Researcher: The target is an N-acetyltransferase domain-containing protein from Bacillaceae: MQTYEYIQQPKVEATIYKDDYNRRLRVDEFRGSTGSLLEYVVNAAETNRFEKIIVKAKSNQVSHFVEKGFIVEGGVNGYFRGDRAFFMSKFLTDDRRNSSYWRKEDDIIQAVQQLDKQTMEGSGFISVAGGEHAEKLADLYQEVFTLYPVPLQDPDYIKESMKNGTIFVYIEEDGRLISAASAEISFSNKNAELTDCATRSSHRKGGYMKHLLRKLEDELVKQNIFCAYTIARALSFGMNAAFHQLGYKYGGRLANNCIIFDKMEDMNIWEKDLSEG

The starting design is a 67-residue minibinder: MDELFREHFKLFQEKIKKLLEKIREFAKENGLSEEEYKKLREKYRELFAEKYDEDGDNFGFFSRLFR

A model of the two together, with the target as the first chain:
């Protein structure tokens, strides 16, 4: 079952996510004893037959996780109010660690990193959405994303996301939204995840994604959010190229992180320090 | 928000499961070998991923699964 749990033990408190779909346990935040945390989460992962545990660790915690069989898969600079997050993973099965496509994905990243970066200017035709745009956004997302992990086709979900601080930006043509993207802000950590970029099929290859993302970066800077990141499919040349060209830095690769259709796939981390722009 | 997301994600999982079942049934009805069935699944996975992993136009599916 997909469940968030708050754990309060004598020497540790944590927020964890039990992810049955991806057969993994995610530790989103914790304070206190690493040893006490690991006793709980390893047992919980074994009980649920999970194959991967992921923890976002601070620099002073990394050696403690390494000693317990975790490895560093990647990181995002500035994730914790300016401090680096280390994405630490423990694999409970060999098959979960062993990616079938790792070499091909290395070749992709190597080719991507040879591409020239692009300078994107702000765009006056891109607008910030408000609650009154939720139905138009939902219609766009329903058309573009036939099947999606979160309920973007529901305007009430979009409105609630906006209330929680998610920024949506859009491009409109003839009264109709043709493209949109979002930035989901963590105010406690002062970071944002770029996501939910959709362009109607009639307007694809117009370069709108890069303009939308640049607009979101500007909006984040206005709110003093300087850490932007995203997660891309490691096998996607186009997605990884786009973020590289926008000045994002490769932050590592998460082995067999999520199920795509019927197979675990690897994911690349892309991160950018917006204060250096 | 958590309950709305959980209900939606359950429906998402059921739709993926049904798509996979249809592919398996097609393979059985047409007498595909295990190797042919594997290639068919790989082709559908590629087509599925391409809808959400566009050449600079769409993204977010994989980002949302990371969370």
């Amino acid at each position: 079952m997909q469940t968030y749990e708050y754990i309060q033990q004598p020497k540790v408190e944590a927020t964890i996510y039990k992810d049955d779909y991806n057969r993994r346990l995610r530790v989103d935040e914790f304070r206190g004893s690493t040893g006490s945390l690991l006793e709980y989460v390893v047992n919980a992962a074994e009980t649920n037959r999970f194959e991967k545990i992921i923890v976002k660790a601070k620099s002073n915690q990394v050696s403690h996780f390494v000693e317990k069989g975790f490895i560093v898969e990647g990181g995002v600079n500035g994730y914790f109010r300016g401090d680096r997050a280390f994405f630490m993973s423990k694999f409970l099965t060999d098959d979960r660690r062993n990616s079938s496509y790792w070499r091909k994905e290395d070749d992709i990243i190597q080719a991507v990193q040879q591409l020239d970066k692009q300078t994107m200017e702000g765009s006056g035709f891109i607008s910030v959405a408000g609650g009154e745009h939720a139905e138009k956004l939902a219609d766009l997302y329903q058309e573009v994303f036939t099947l999606y992990p979160v309920p973007l086709q529901d305007p009430d979900y979009i409105k609630e996301s906006m209330k929680n601080g998610t920024i949506f930006v859009y491009i409109e043509e003839d009264g109709r939204l043709i493209s949109a993207a979002s930035a989901e802000i963590s105010f406690s950590n002062k970071n944002a995840e770029l996501t939910d970029c959709a362009t109607r099929s009639s307007h694809r290859k117009g370069g709108y994604m890069k303009h939308l993302l640049r607009k979101l970066e500007d909006e984040l800077v206005k709110q003093n959010i300087f850490c932007a990141y995203t997660i891309a499919r490691a096998l996607s040349f186009g997605m990884n190229a786009a973020f590289h060209q926008l000045g994002y830095k490769y932050g590592g690769r998460l082995a067999n992180n999520c199920i795509i259709f019927d197979k675990m796939e690897d994911m690349n981390i892309w991160e950018k320090d917006l204060s250096e722009g | 928000m958590d309950e709305l997301f959980r209900e939606h994600f359950k429906l998402f999982q059921e739709k993926i499961k049904k798509l996979l079942e249809k592919i398996r049934e097609f393979a059985k009805e047409n007498g595909l070998s295990e190797e042919e069935y594997k290639k068919l699944r790989e082709k559908y996975r590629e087509l599925f991923a391409e809808k959400y992993d566009e050449d600079g136009d769409n993204f977010g599916f994989f980002s949302r699964l990371f969370r």

Where does it sit?

Modeller: Its first two helices lie against the target's Leu147 to Pro151 loop and Phe261. The following loop runs past target Thr199 and Arg204, setting binder Phe59 in a hydrophobic pocket, and a short third helix meets the target's strands. All structures and outcomes here are computed, with none measured by experiment.

Researcher: Does Phe9 to Met with Asp57 to Gln favour binding or disfavour it?

Modeller: Disfavours it, by prediction. In the first helix, Met9 keeps target Pro149 but loses the ring's contacts with Gln2 and Tyr21. In the loop, Gln57 gives up hydrogen bonds to target Thr199 and Lys205. Either loss could be responsible.

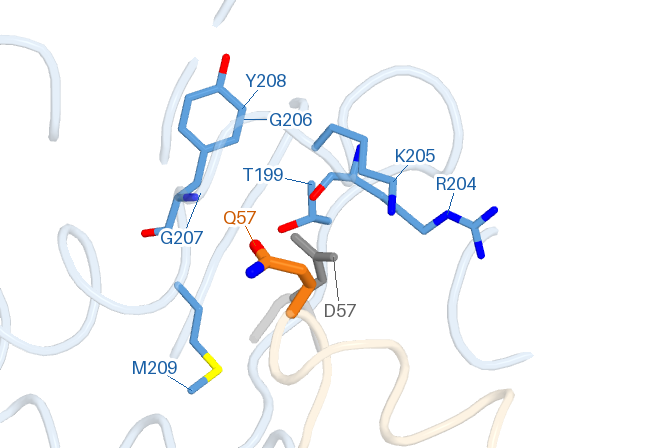
Asp57 to Gln near target Thr199, Arg204 and Lys205, with the old side chain gray, the new one orange and target residues blue. Throughout, dashed lines are the polar contacts of just the one model drawn; the text follows the consensus of the predictions, so the two can differ.

Researcher: If we swap in Met1 to Ala, Phe61 to Val and Leu65 to Tyr, does the binder hold on any differently?

Modeller: Not really; predicted binding is about the same. In the third helix, Tyr65 adds hydrogen bonds to target Asn22 and Ile259, while the smaller Val61 stops packing against Tyr148 and Pro149. Ala1 loses target Tyr157. Gains and losses may cancel, and the starting sequence remains the working design.

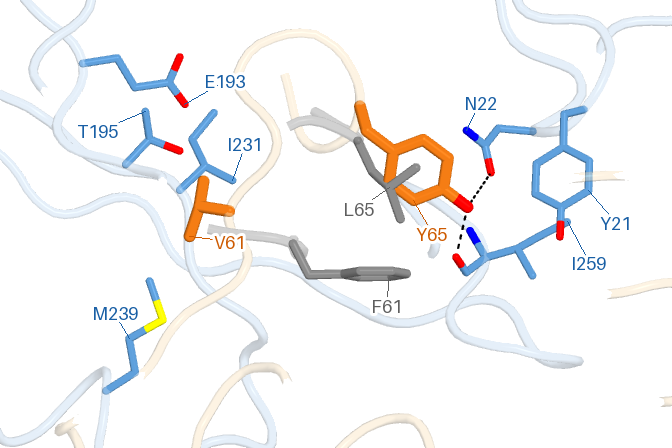
Leu65 to Tyr and Phe61 to Val, with target Tyr21, Asn22 and Ile259.

Researcher: Might Met1 to Tyr, His8 to Leu and Phe59 to Ser be expected to weaken binding?

Modeller: Yes, poorer binding is expected. Phe59 nestles among target Leu194, Met209, Leu213, Met239 and Phe243, a greasy pocket that small, polar serine cannot fill. But Leu8 also loses hydrogen bonds to target Tyr148 and Gln153, Tyr1 adds contact with Asp156, and the binder shifts, so the cause is not isolated.

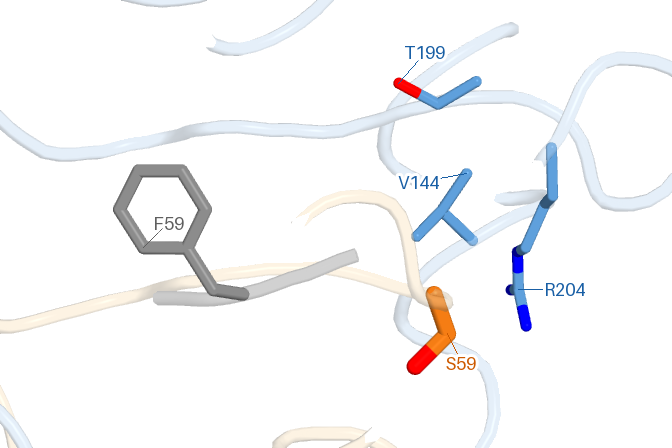
Phe59 to Ser near target Val144, Thr199 and Arg204, with the old binder laid onto the new pose.

Researcher: Do Met1 to Leu, Phe5 to Arg and Arg64 to Lys favour binding or disfavour it?

Modeller: They favour it in the prediction, and this mutant becomes the working design. Phe5 only grazes the target from the first helix, whereas Arg5 hydrogen-bonds to its Tyr157 and forms a salt bridge with Glu184. Leu1 adds target Ser161 and Asn164. Lys64 keeps the salt bridges to target Glu184 and Asp196 and gains packing against Tyr148, Pro149 and Thr195. Extra positive charge plausibly suits this acidic patch, though all three may contribute.

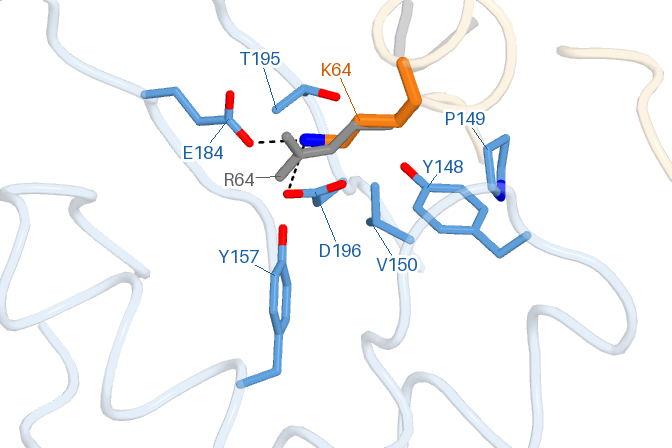
Arg64 to Lys among target Tyr148, Val150, Glu184 and Asp196.

Researcher: With Arg5 to Phe and Asn58 to Ile, does the binder hold on any differently?

Modeller: Yes, it is predicted to lose some hold. Phe5 cannot make arginine's polar links to target Tyr157 and Glu184. In the loop, Ile58 reaches target Met209, Met239 and Ala242, and the binder repositions. That new packing apparently does not cover the losses.

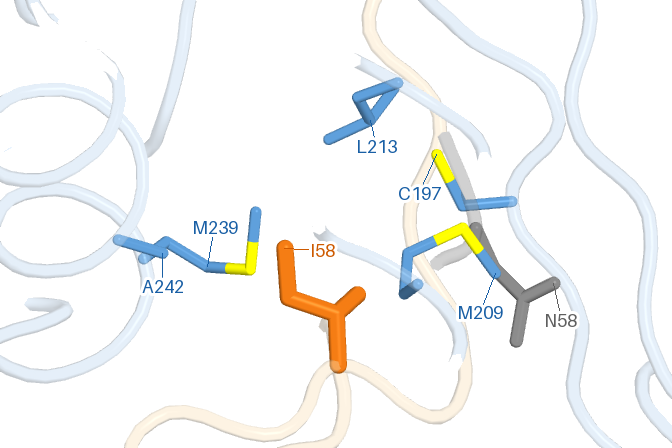
Asn58 to Ile near target Met209, Met239 and Ala242, with the old binder overlaid on the new pose.

Researcher: Might a mutant with Phe59 to Ile and Phe62 to Ile bind more poorly?

Modeller: Yes, that is the prediction. Ile59 merely brushes the pocket. In the third helix, Phe62 rests against target Ala232, Arg233, Ile260 and Met267, while Ile62 finds no lasting contact. Hydrophobicity alone seems insufficient, perhaps because branched isoleucine lacks the ring's reach.

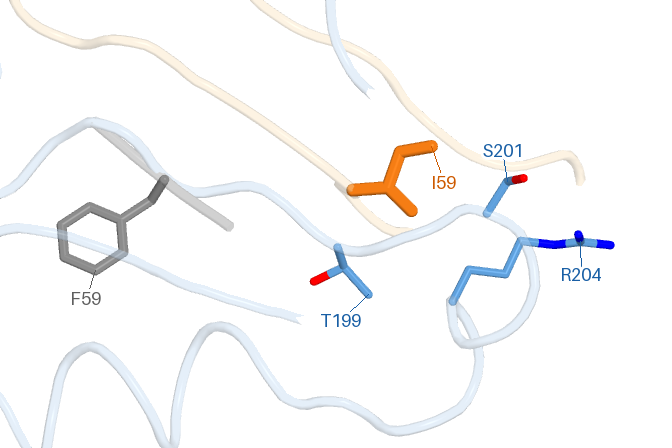
Phe59 to Ile near target Thr199, Ser201 and Arg204, with the old binder superimposed on the new pose.

Researcher: Do His8 to Tyr, Ile16 to Val and Phe61 to Val favour binding or disfavour it?

Modeller: They disfavour it, as modelled. Tyr8 gains a hydrogen bond to target Gln153 but loses histidine's bond to the Tyr148 backbone. Val61 loses target Leu147 and Ile260, while Val16 still meets Phe261. A looser fit around the target's Tyr148 loop is a plausible cause.

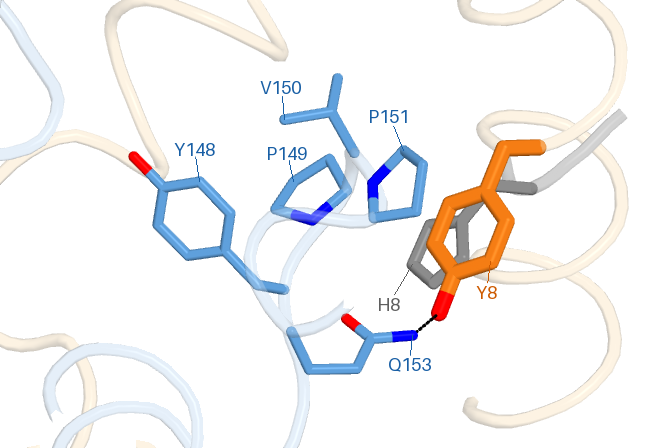
His8 to Tyr beside target Tyr148, Pro149, Pro151 and Gln153.

Researcher: If we swap in Leu4 to Tyr, Arg5 to Tyr and Ile23 to Tyr, does the hold change?

Modeller: Yes, the predicted hold weakens. Along the first helix, Tyr4 and Tyr23 keep their predecessors' target partners, Tyr157 and Phe261. Tyr5 hydrogen-bonds to target Tyr17 but, being neutral, cannot replace the salt bridge to Glu184, which may be the main cost.

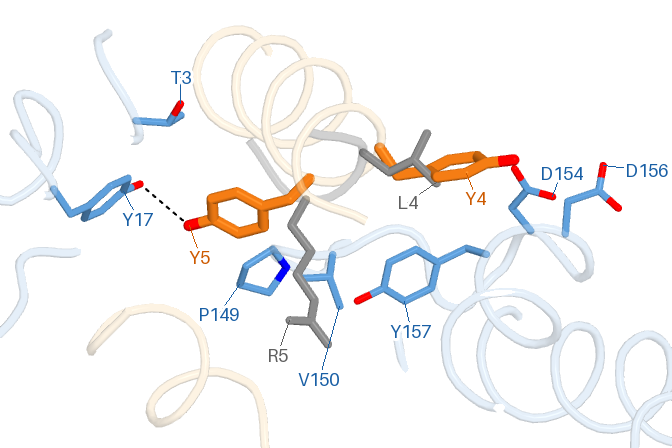
Arg5 to Tyr and Leu4 to Tyr, with target Tyr17, Val150 and Tyr157.

Researcher: Might Leu1 to Lys, Gln13 to Met and Arg45 to Lys make binding poorer?

Modeller: No; similar binding is expected, and the working design stays. Lys1 retains only target Glu160, and Met13 keeps Tyr21 but drops a hydrogen bond to Gln2. In the second helix, Lys45 preserves the charge and the contacts with target Phe261 and Lys263, adding Asp262.

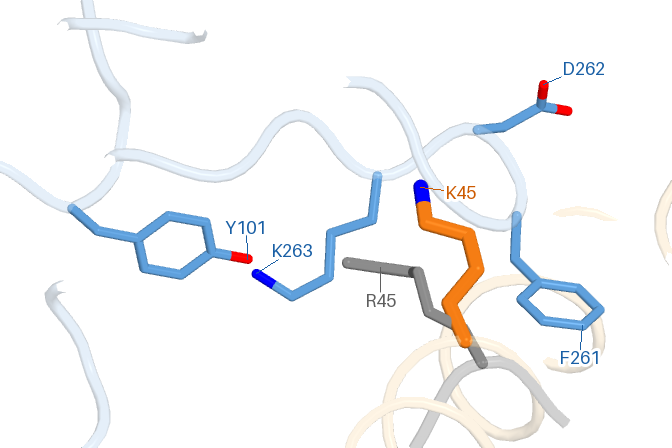
Arg45 to Lys beside target Phe261, Asp262 and Lys263.

Researcher: Does Lys17 to Arg with Asn58 to Asp favour binding or disfavour it?

Modeller: Disfavours it, by prediction. Position 17 makes no lasting contact either way. Asp58 hydrogen-bonds to the target backbone from Lys205 to Met209, but binder Asp57 loses its bonds to target Thr199 and Arg204. The adjacent carboxylates may compete for one site.

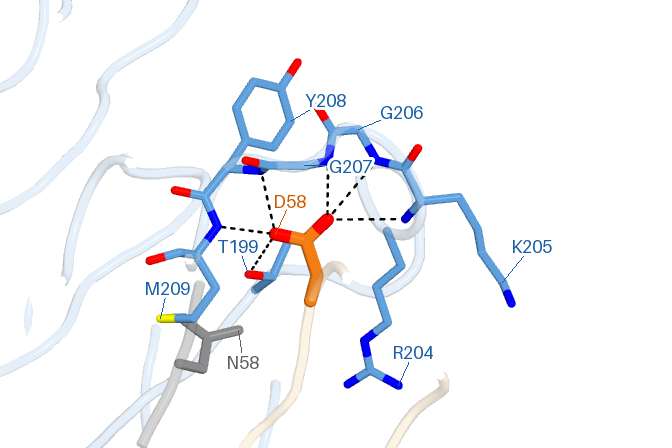
Asn58 to Asp near target Thr199 and Arg204 through Met209, with the old binder laid onto the new pose.

Researcher: With Phe12 to Asp and Asp53 to Ser, does the binder hold on any differently?

Modeller: Yes, its predicted hold is far weaker. Phe12, in the first helix, covers target Leu147, Tyr148 and Pro149; Asp12 reaches only Leu147 and puts charge against a nonpolar surface. In the loop, Ser53 loses a salt bridge to target Arg233 and a hydrogen bond to Ser236. Both changes could be costly.

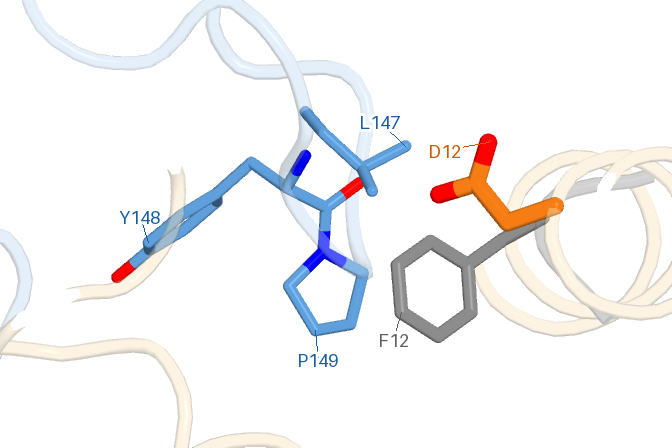
Phe12 to Asp beside target Leu147, Tyr148 and Pro149.

Researcher: Might Asn58 to Asp with Phe62 to Leu bind more poorly?

Modeller: Yes, poorer binding is expected. Asp58 gains a salt bridge to target Arg204, but the binder shifts, and Leu62 lies against Tyr148 and Pro149, away from the ring's site around Ala232 and Met267. Both positions have featured in earlier setbacks, so I cannot separate their effects.

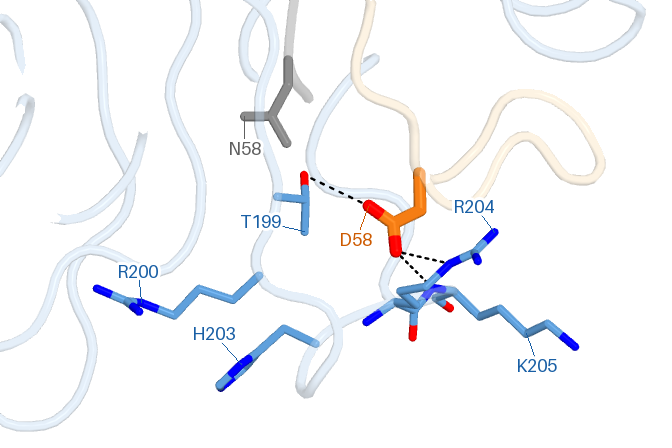
Asn58 to Asp near target Thr199, Arg204 and Lys205, with the old binder overlaid on the new pose.

Researcher: Does Leu4 to Met with Gly56 to Glu favour binding or disfavour it?

Modeller: Favours it, as computed, and both substitutions join the working design. The longer Met4 keeps target Tyr157 and adds Asp156. Glu56 forms a salt bridge with target Lys205, where glycine has no side chain to offer. An acidic loop seems to suit this basic edge, although either substitution could carry the gain.

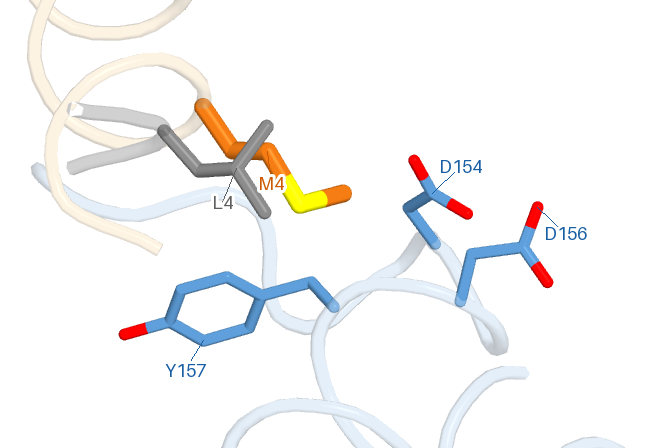
Leu4 to Met beside target Asp154, Asp156 and Tyr157.

Researcher: If we swap in Asp57 to Tyr and Phe66 to Asn, does the hold change?

Modeller: Yes, it is predicted to loosen. Tyr57 loses the salt bridge to target Arg204 but still hydrogen-bonds to Thr199. In the third helix, Asn66 gains a hydrogen bond to target Asn257 while surrendering the ring's packing against target Lys56, Phe87 and Leu254, possibly a poor trade.

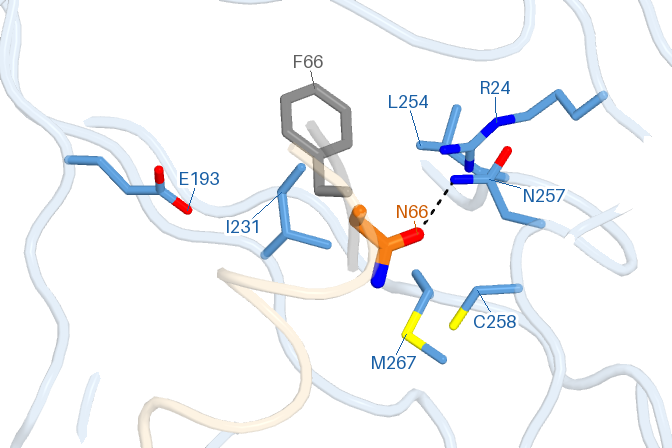
Phe66 to Asn among target Ile231, Leu254, Asn257 and Met267.

Researcher: Might Asp2 to Glu with Asp57 to Tyr bind more poorly?

Modeller: No; predicted binding is similar, so the working design stands. Glu2, at the start of the first helix, hardly reaches the target. Tyr57 lies against target Arg204 and hydrogen-bonds to the backbones of Arg204 and Thr199, which may offset the missing salt bridge.

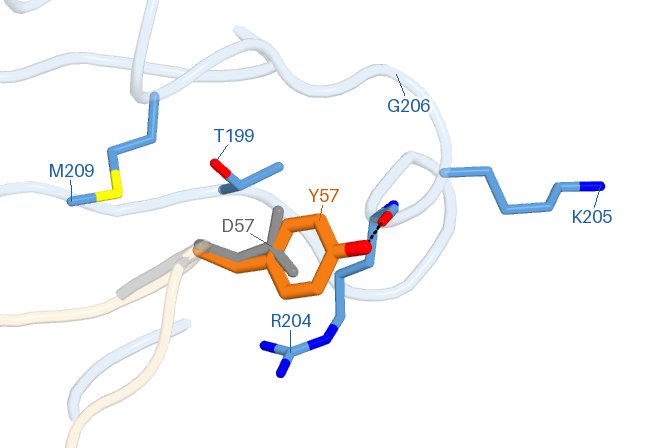
Asp57 to Tyr beside target Thr199, Arg204 and Lys205.

Researcher: With Arg41 to Leu and Asp57 to Tyr, does the binder hold on any differently?

Modeller: Not really, by prediction, and neither is carried forward. Leu41, in the second helix, loses a salt bridge to target Asp262 that appears dispensable. Tyr57 again keeps target Thr199 and Arg204. Its tolerance in both these mutants points to Phe66 to Asn as the likelier cause of the earlier decline.

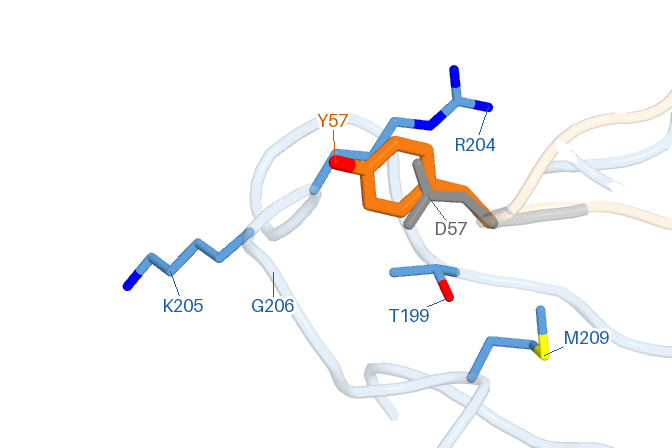
Asp57 to Tyr with target Thr199, Arg204, Gly206 and Met209.

Researcher: Might Arg5 to Phe, Asp57 to Glu and Lys64 to Arg make binding poorer?

Modeller: Yes, far poorer binding is expected. Phe5 touches target Val150 but forfeits Tyr157 and Glu184. Glu57 loses the salt bridge to target Arg204 and the hydrogen bond to Lys205, despite keeping the charge. Arg64 has the same partners as lysine, so suspicion falls on the other two, though the contacts do not fully explain so large a drop.

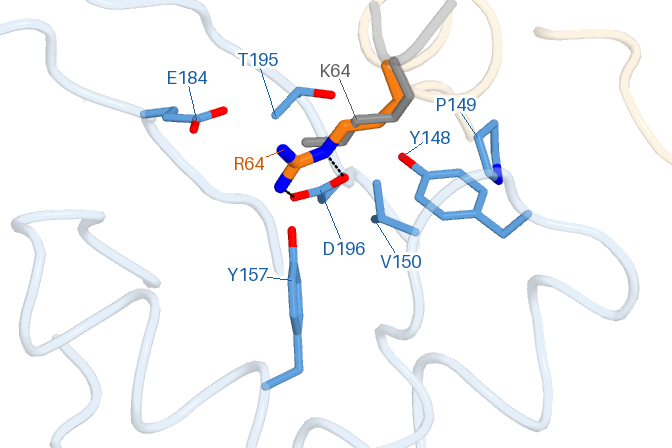
Lys64 to Arg among target Tyr148, Val150, Glu184 and Asp196.

Researcher: Which design is best overall?

Modeller: The one carrying Met1 to Leu, Leu4 to Met, Phe5 to Arg, Gly56 to Glu and Arg64 to Lys. Its interface is confidently modelled, and it is predicted to bind far better than the start: LDEMRREHFKLFQEKIKKLLEKIREFAKENGLSEEEYKKLREKYRELFAEKYDEDEDNFGFFSKLFR

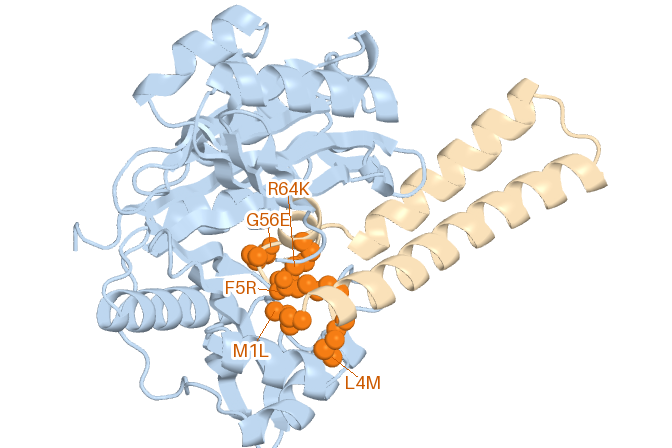
The final complex, with the target pale blue, the binder pale orange and side chains that differ from the start as orange spheres.

Researcher: What does this target want from a binder?

Modeller: The substitutions come in groups, so individual roles are inferred. The predictions favour aromatic rings on its nonpolar surfaces: binder Phe59 in the target's Met209 and Phe243 pocket, Phe12 over Leu147 to Pro149, and Phe62 and Phe66 near Met267. They also favour matched charges, with binder Arg5 and Lys64 at the Glu184 and Asp196 patch, Asp53 at Arg233, and Glu56 at Lys205. Binder His8 seems worth keeping for its bond to the target backbone, and position 57 accepts Asp or Tyr, while 13, 41 and 45 appear more forgiving.

They disfavour mutants that replace those rings with smaller or polar side chains, exchange Arg5 for an aromatic residue, put Gln or Glu at 57, or change Asn58 to Asp or Ile.